The target is protein-L-isoaspartate O-methyltransferase from a Spirochaetota bacterium.

Target sequence: MKSLKKRKEEFIKFLQKNKIPKKVLDAFAAVNQQDFFDEIYEDRLYGQLPIPIGRGETSDEPLALARMIQYCGIKKDFHVLEIGTGSGYSTAVLAQLAKSVTTIEIDEELAVQAKQRFKKTGLSNIRIFHGDGTDIDESLGFFDAIIVLAGCKKRPLLLLHVAKPDSMIVFPMGPAHQQQIALMLNHRDDNVEGLYPVVFKEFCSFMPIIGIYG

Starting minibinder sequence: MTEIDKELDRMVAEGSSELDEALRRYKGELSEDYIEELFDLLKVISKPKGLSQEEYEERRRRMKEALGR

In silico complex, binder last:
Amino acid sequence: MKSLKKRKEEFIKFLQKNKIPKKVLDAFAAVNQQDFFDEIYEDRLYGQLPIPIGRGETSDEPLALARMIQYCGIKKDFHVLEIGTGSGYSTAVLAQLAKSVTTIEIDEELAVQAKQRFKKTGLSNIRIFHGDGTDIDESLGFFDAIIVLAGCKKRPLLLLHVAKPDSMIVFPMGPAHQQQIALMLNHRDDNVEGLYPVVFKEFCSFMPIIGIYG
Amino acid sequence: MTEIDKELDRMVAEGSSELDEALRRYKGELSEDYIEELFDLLKVISKPKGLSQEEYEERRRRMKEALGR
């Protein structure tokens, strides 16, 4: 089996070949998957097979994750909201790009585990909450970009309560087996109130969100 | 999103007097998921526009009635 270093190099080249921009590639390069997955799955690291993370959940599809992160348009001064912490791997990648990442995980056990991994790896710009990411309010703060890493049946319109003007909300949308990456821009134009159309991008496959959008 | 969905989004956002009739006309063509989105949209716009709780509840009630709910 190839070394983790070699597999990581190949993984970054795969993302590059699929036109993921350098800024995002560098964020993936700065994070080690082995820090976010159980060692019994070492042979799946940097591969294309789903990695079990416990509680019936699996790792995100790598290319879809990279594209969703790209579409958030993250700048260094951004405060980013992530719904669906999972193993914490995606959160760690976001933390390389943003000023801060707030992440919400509905499963308490996954949330505790991810928190321990953030501490062990020295990631200091992450806030993690155990809670229902589909039912949040302004006490959480306001965000420059919002990423949902679980499949939605409908637009997650209530997330707009914590979205800054002109923020991008990126989420997988559609029925099982036909999900697409969806982009929803929080543009509040006083002349066209409340219209939030969705732009669809590549097909993807994410575990369904638990809550009102699932 | 269908063109009907986009137009209904706009009517909810604007508080259009034609919303009830449009909902009655098109309700058989709307998915349950989209109907839920319309109520979420009403909630999203009510806070920044300063709709009173009474105004919000009245719009919500009229939308439910027009949809047969």
């Amino acid at each position: 089996m190839k070394s983790l270093k070699k597999r990581k190099e190949e993984f970054i080249k795969f993302l590059q070949k699929n036109k993921i921009p350098k800024k995002v590639l560098d964020a993936f390069a700065a994070v080690n998957q082995q820090d976010f997955f159980d060692e019994i799955y070492e042979d799946r690291l940097y591969g294309q097979l789903p990695i079990p993370i416990g509680r019936g959940e699996t790792s995100d599809e790598p290319l879809a994750l990279a594209r969703m992160i790209q579409y958030c348009g993250i700048k260094k001064d951004f405060h980013v909201l992530e719904i669906g912490t999972g193993s914490g791997y995606s959160t760690a990648v976001l933390a390389q790009l943003a000023k801060s990442v707030t992440t919400i995980e509905i499963d308490e056990e996954l949330a505790v585990q991810a928190k321990q991994r953030f501490k062990k790896t020295g990631l200091s710009n992450i806030r993690i909450f155990h809670g229902d990411g589909t039912d949040i309010d302004e006490s959480l703060g306001f965000f420059d970009a919002i990423i949902v890493l679980a499949g939605c049946k409908k637009r997650p319109l209530l997330l707009l309560h914590v979205a800054k003007p002109d923020s991008m909300i990126v989420f997988p949308m559609g029925p099982a087996h036909q999900q697409q990456i969806a982009l929803m821009l929080n543009h509040r134009d006083d002349n066209v109130e409340g219209l939030y159309p969705v732009v669809f991008k590549e097909f993807c496959s994410f575990m369904p969100i638990i809550g009102i959008y699932g | 999103m269908t063109e009907i969905d986009k137009e209904l989004d706009r009517m909810v956002a604007e508080g259009s007097s034609e919303l009830d009739e449009a909902l009655r006309r098109y309700k058989g063509e709307l998915s349950e998921d989209y109907i839920e989105e319309l109520f979420d949209l009403l909630k999203v716009i009510s806070k920044p526009k300063g709709l009173s709780q009474e105004e919000y509840e009245e719009r919500r009630r009229r939308m439910k009635e027009a949809l047969g709910r």

All structures and binding effects described here were computed, not measured.

## Trial 1: I45L

The binder's Ile45, in helix 3, had no steady contact with the target. Predicted affinity after I45L stood about level with that of the running best, the starting design, which was kept. Leu45 found no partner either. Elsewhere, binder Val44 gained packing against target His161, while binder Lys47 lost its salt bridge to target Glu138.

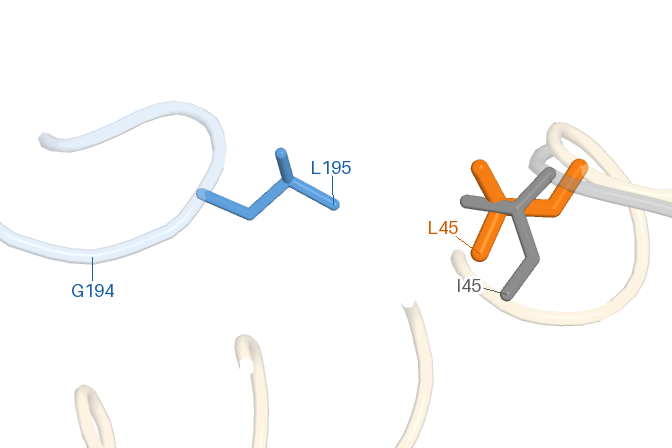
I45L near target Gly194 and Leu195, with the old side chain gray, the new one orange and target residues blue. These views use one predicted model apiece and draw its polar contacts as dashes; some don't hold up in repeat predictions, and the text doesn't count them.

## Trial 2: R10A+L41E

Binder Arg10, in helix 1, grazed target Val192, and Leu41, in helix 3, rested against target Tyr196. R10A+L41E was predicted to make a far looser binder than the running best and was dropped. No reliable pose emerged. Putting a charge where leucine had met an aromatic ring was a plausible cause, although neither mutation was tried alone.

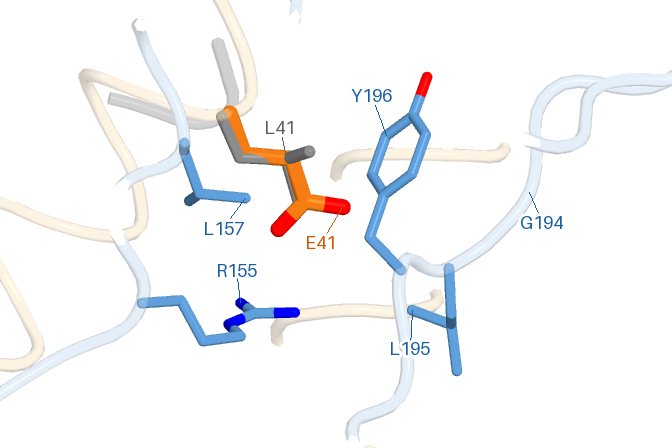
L41E with target Arg155, Leu157, Gly194, Leu195 and Tyr196.

## Trial 3: Y34E

Tyr34, in the binder's helix 3, only brushed target Arg155. Introducing Y34E brought a steep decline in predicted binding, so it was discarded. The model could not place this variant with confidence. So light a contact hardly explained the loss; the tyrosine may have supported the binder's own fold.

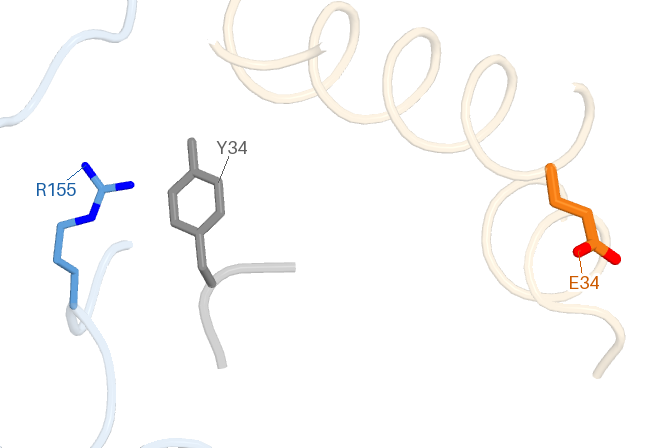
Y34E, overlaid on the earlier design's pose, near target Arg155.

## Trial 4: D33M

Binder Asp33, early in helix 3, lay at the edge of target Lys153 and Lys154. Benchmarked against the running best, the D33M variant ranked about equally for predicted binding and was not retained. Met33 packed against both lysines, but extra contact with these flexible loop side chains apparently added little.

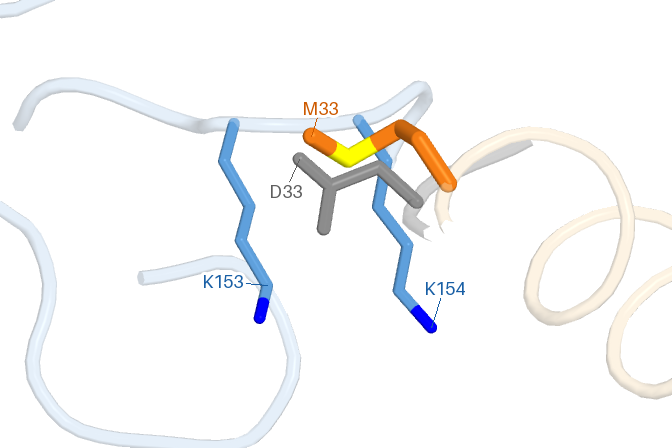
D33M beside target Lys153 and Lys154.

## Trial 5: D9I+A13E+K47N

In the binder's helix 1, Asp9 formed a salt bridge with target Arg155 and Ala13 sat against target Gly194; in helix 3, Lys47 paired with target Glu138. Computed affinity after D9I+A13E+K47N fell far below that of the running best, which stayed. The pose became uncertain. Lost charge pairs or crowding near Gly194 could have been responsible, though the Lys47 bridge had vanished in trial 1 without evident cost.

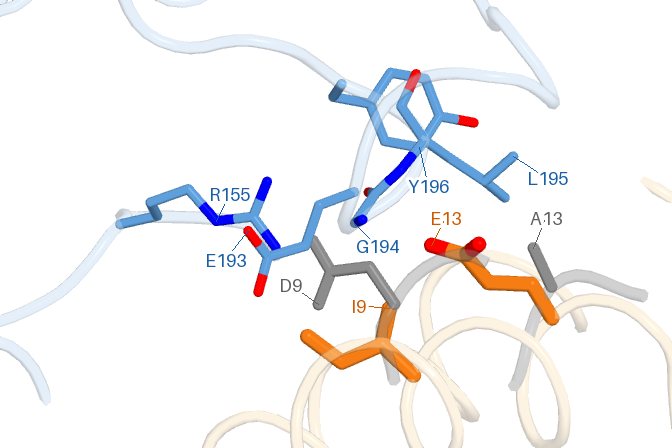
A13E and D9I near target Arg155, Gly194, Leu195 and Tyr196.

## Trial 6: K43R

Binder Lys43, in helix 3, leaned on target Leu158. K43R was expected to make the binder neither tighter nor looser, and was left out. Arg43 kept that packing and added a backbone hydrogen bond with target His161. As in trial 1, binder Val44 reached His161 and Lys47 lost its bridge, so gains and losses may have cancelled.

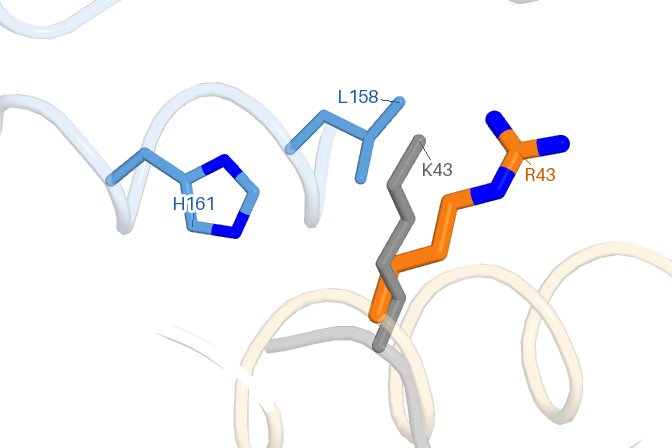
K43R with target Leu158 and His161.

## Trial 7: D40L+K43S

Binder Asp40, midway along helix 3, paired with target Lys154 and touched Leu157 and Leu158; binder Lys43 also touched Leu158. Introducing D40L+K43S produced a sharp drop in modelled binding, and the pair was rejected. No dependable pose remained. Removing the acid while shortening a neighbor probably weakened the hold on both the lysine and the leucines.

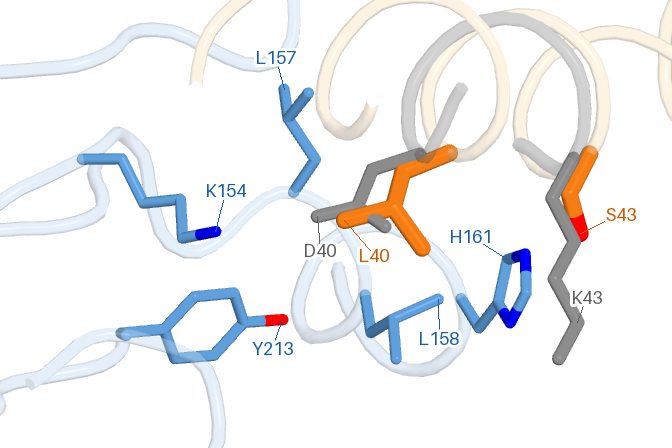
D40L and K43S with target Lys154, Leu157, Leu158, His161 and Tyr213.

## Trial 8: P48E

Pro48, late in the binder's helix 3, made no lasting target contact. Against the running best, the P48E variant ranked far higher for predicted binding and took its place. Glu48 formed a salt bridge with target Arg188. The gain likely came from a polar side chain that could reach the target, and perhaps from removing proline, which cannot donate a helical backbone hydrogen bond.

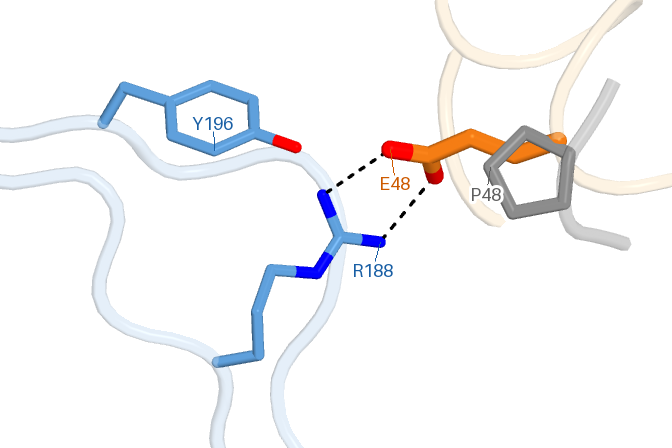
P48E near target Arg188 and Tyr196.

## Trial 9: D9E+D40L+K49H

Binder Asp9 and Asp40 bridged to target Arg155 and Lys154 respectively, while Lys49, in helix 3, had no regular partner. Predicted affinity after D9E+D40L+K49H stood far below that of the running best, and none was kept. Glu9 held its bridge and added a hydrogen bond to target Leu195's backbone, and His49 skimmed target Arg188. Leu40 packed against target Leu157, Leu158 and Tyr213 but could not pair with Lys154, a likely cost. Binder Glu37 also lost contact with Leu157.

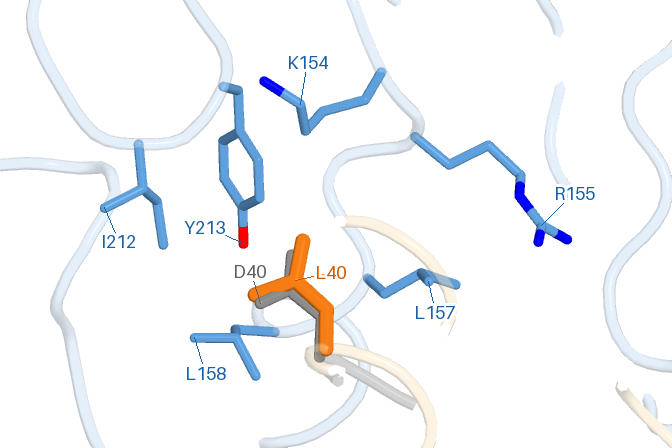
D40L among target Lys154, Arg155, Leu157, Leu158 and Tyr213.

## Trial 10: D9E+D33N

Binder Asp9 paired with target Arg155, and Asp33 lightly touched target Lys153 and Lys154. D9E+D33N was predicted to make a tighter binder and became the running best. Glu9 kept the bridge, packed against target Leu195 and hydrogen-bonded to its backbone. Asn33 remained marginal, and binder Met1 lost contact with Arg155. Glutamate's longer reach was a plausible explanation, though the mutations were not separated.

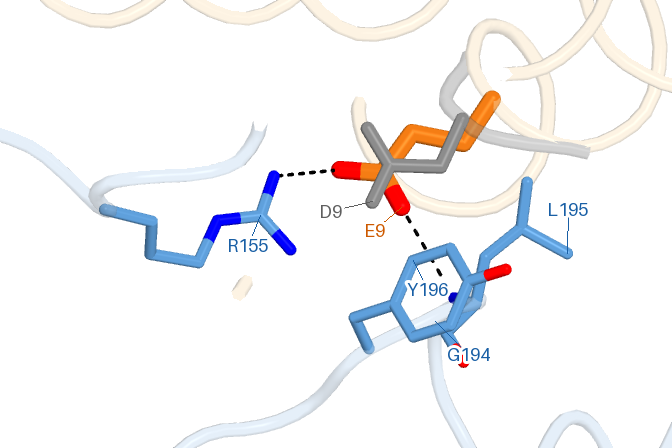
D9E with target Arg155, Gly194, Leu195 and Tyr196.

## Trial 11: T2S+D5E+E48Q

Binder Thr2, in the opening loop, and Asp5, in helix 1, had no stable target contacts; Glu48 paired with target Arg188. Introducing T2S+D5E+E48Q gave an improvement in predicted binding, and all three were carried forward. Ser2 and Glu5 stayed unengaged, while Gln48 exchanged the salt bridge for a hydrogen bond to target Tyr196. Position 48 thus seemed not to need a charge, although the gain could not be assigned to one mutation.

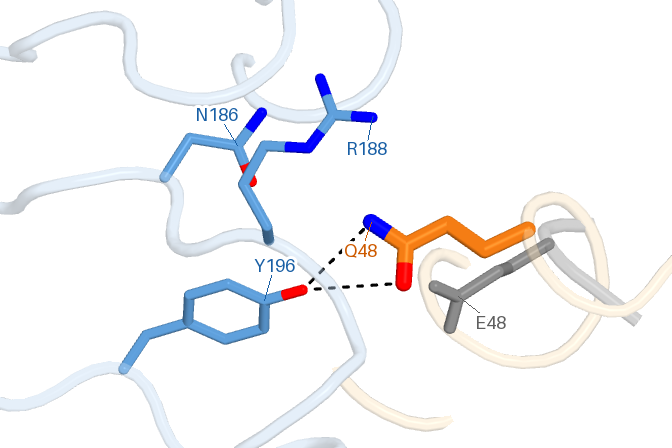
E48Q with target Asn186, Arg188 and Tyr196.

## Trial 12: E36D+D40E+K43R

In the binder's helix 3, Glu36 and Asp40 both paired with target Lys154, Asp40 touched target Leu157 and Leu158, and Lys43 touched Leu158. Compared with the running best, the E36D+D40E+K43R variant ranked lower for computed binding and was set aside. Those contacts all survived, and Glu40 added packing and a hydrogen bond with target Tyr213. The contacts did not explain the decline; changing the acids' lengths may have strained their fit.

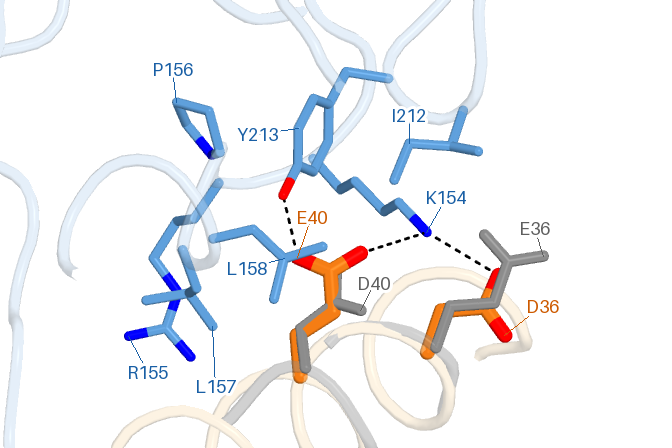
D40E and E36D near target Lys154, Leu157, Leu158 and Tyr213.

## Trial 13: K49E

Binder Lys49 still made no steady contact. Modelled affinity after K49E stood below that of the running best, so lysine stayed. Glu49 did form a salt bridge with target Arg188, leaving the loss unexplained by contacts. Repulsion from nearby target Glu193 was one possibility.

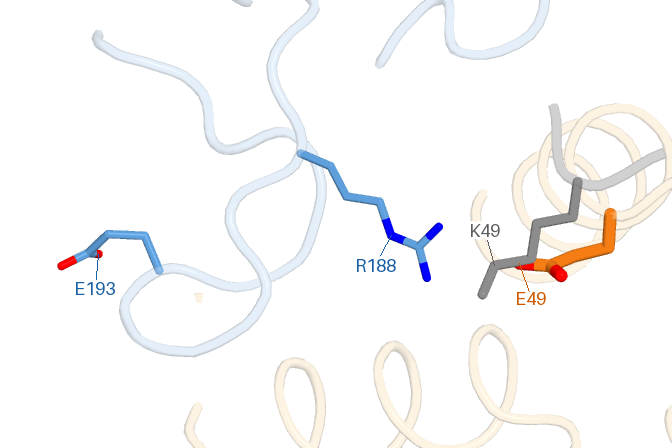
K49E near target Arg188 and Glu193.

## Trial 14: E37D+D40S

Binder Glu37, in helix 3, packed against target Lys154, Arg155 and Leu157, holding Arg155 through a salt bridge and a hydrogen bond to its backbone. Binder Asp40 engaged Lys154, Leu157 and Leu158. E37D+D40S was predicted to make a much looser binder and was abandoned. No convincing pose was found. Aspartate may have been too short to replace Glu37, and serine lacked Asp40's charge.

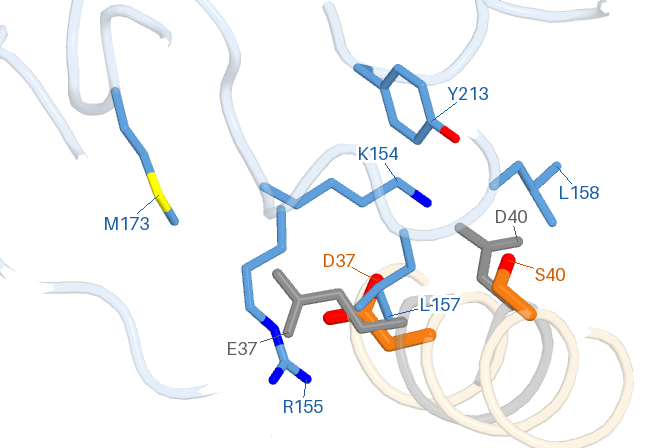
E37D and D40S with target Lys154, Arg155, Leu157 and Leu158.

## Trial 15: Y34N+E37M+D40L

Binder Tyr34 grazed target Arg155, while Glu37 and Asp40 paired with target Arg155 and Lys154. Introducing Y34N+E37M+D40L caused a large decline in predicted binding, leaving the running best unchanged. The variant had no trustworthy pose. Its hydrophobic side chains probably could not satisfy the basic loop, though losing Tyr34 had been very costly by itself in trial 3.

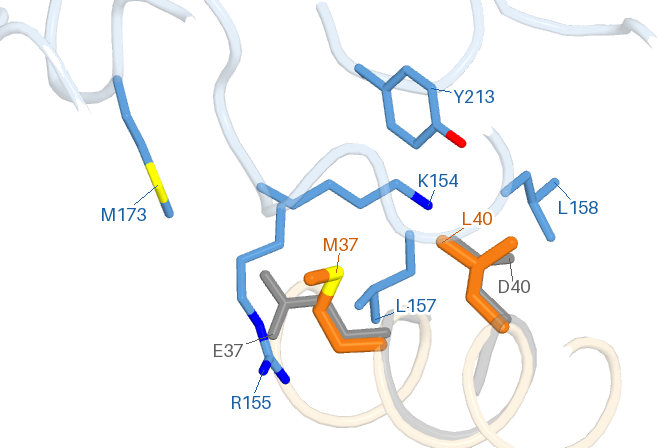
E37M and D40L, overlaid on the earlier design's pose, near target Lys154, Arg155, Leu157 and Leu158.

## What the target wants

The best design came from trial 11 and carried T2S+D5E+D9E+D33N+P48Q. It had a confidently modelled interface and was predicted to bind far better than the start.

Final sequence: MSEIEKELERMVAEGSSELDEALRRYKGELSENYIEELFDLLKVISKQKGLSQEEYEERRRRMKEALGR

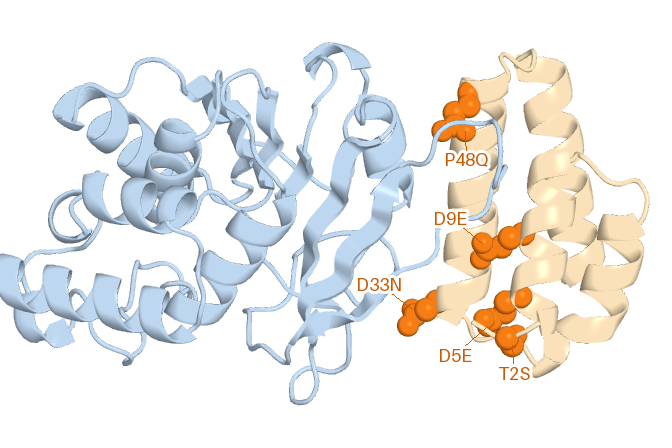
The final complex, with the target pale blue, the binder pale orange and side chains that differ from the start as orange spheres.

The predictions favored acids facing the target's basic loop: binder Glu9 and Glu37 at Arg155, and Glu36 and Asp40 at Lys154. Beside them, the best design placed Leu41 on target Tyr196, Val44 against target Leu157, Leu158, Leu160 and His161, and the long Lys43 side chain on Leu158. Binder Lys47 paired with target Glu138, though that bridge appeared dispensable. At position 48, glutamine or glutamate, reaching target Tyr196 or Arg188, was preferred to proline.

The predictions argued against replacing binder Tyr34 or putting glutamate at position 49. Every variant that altered Glu37, Asp40 or Leu41 also fared worse, although always alongside other mutations. Added contacts alone, even a new salt bridge, did not ensure better predicted binding.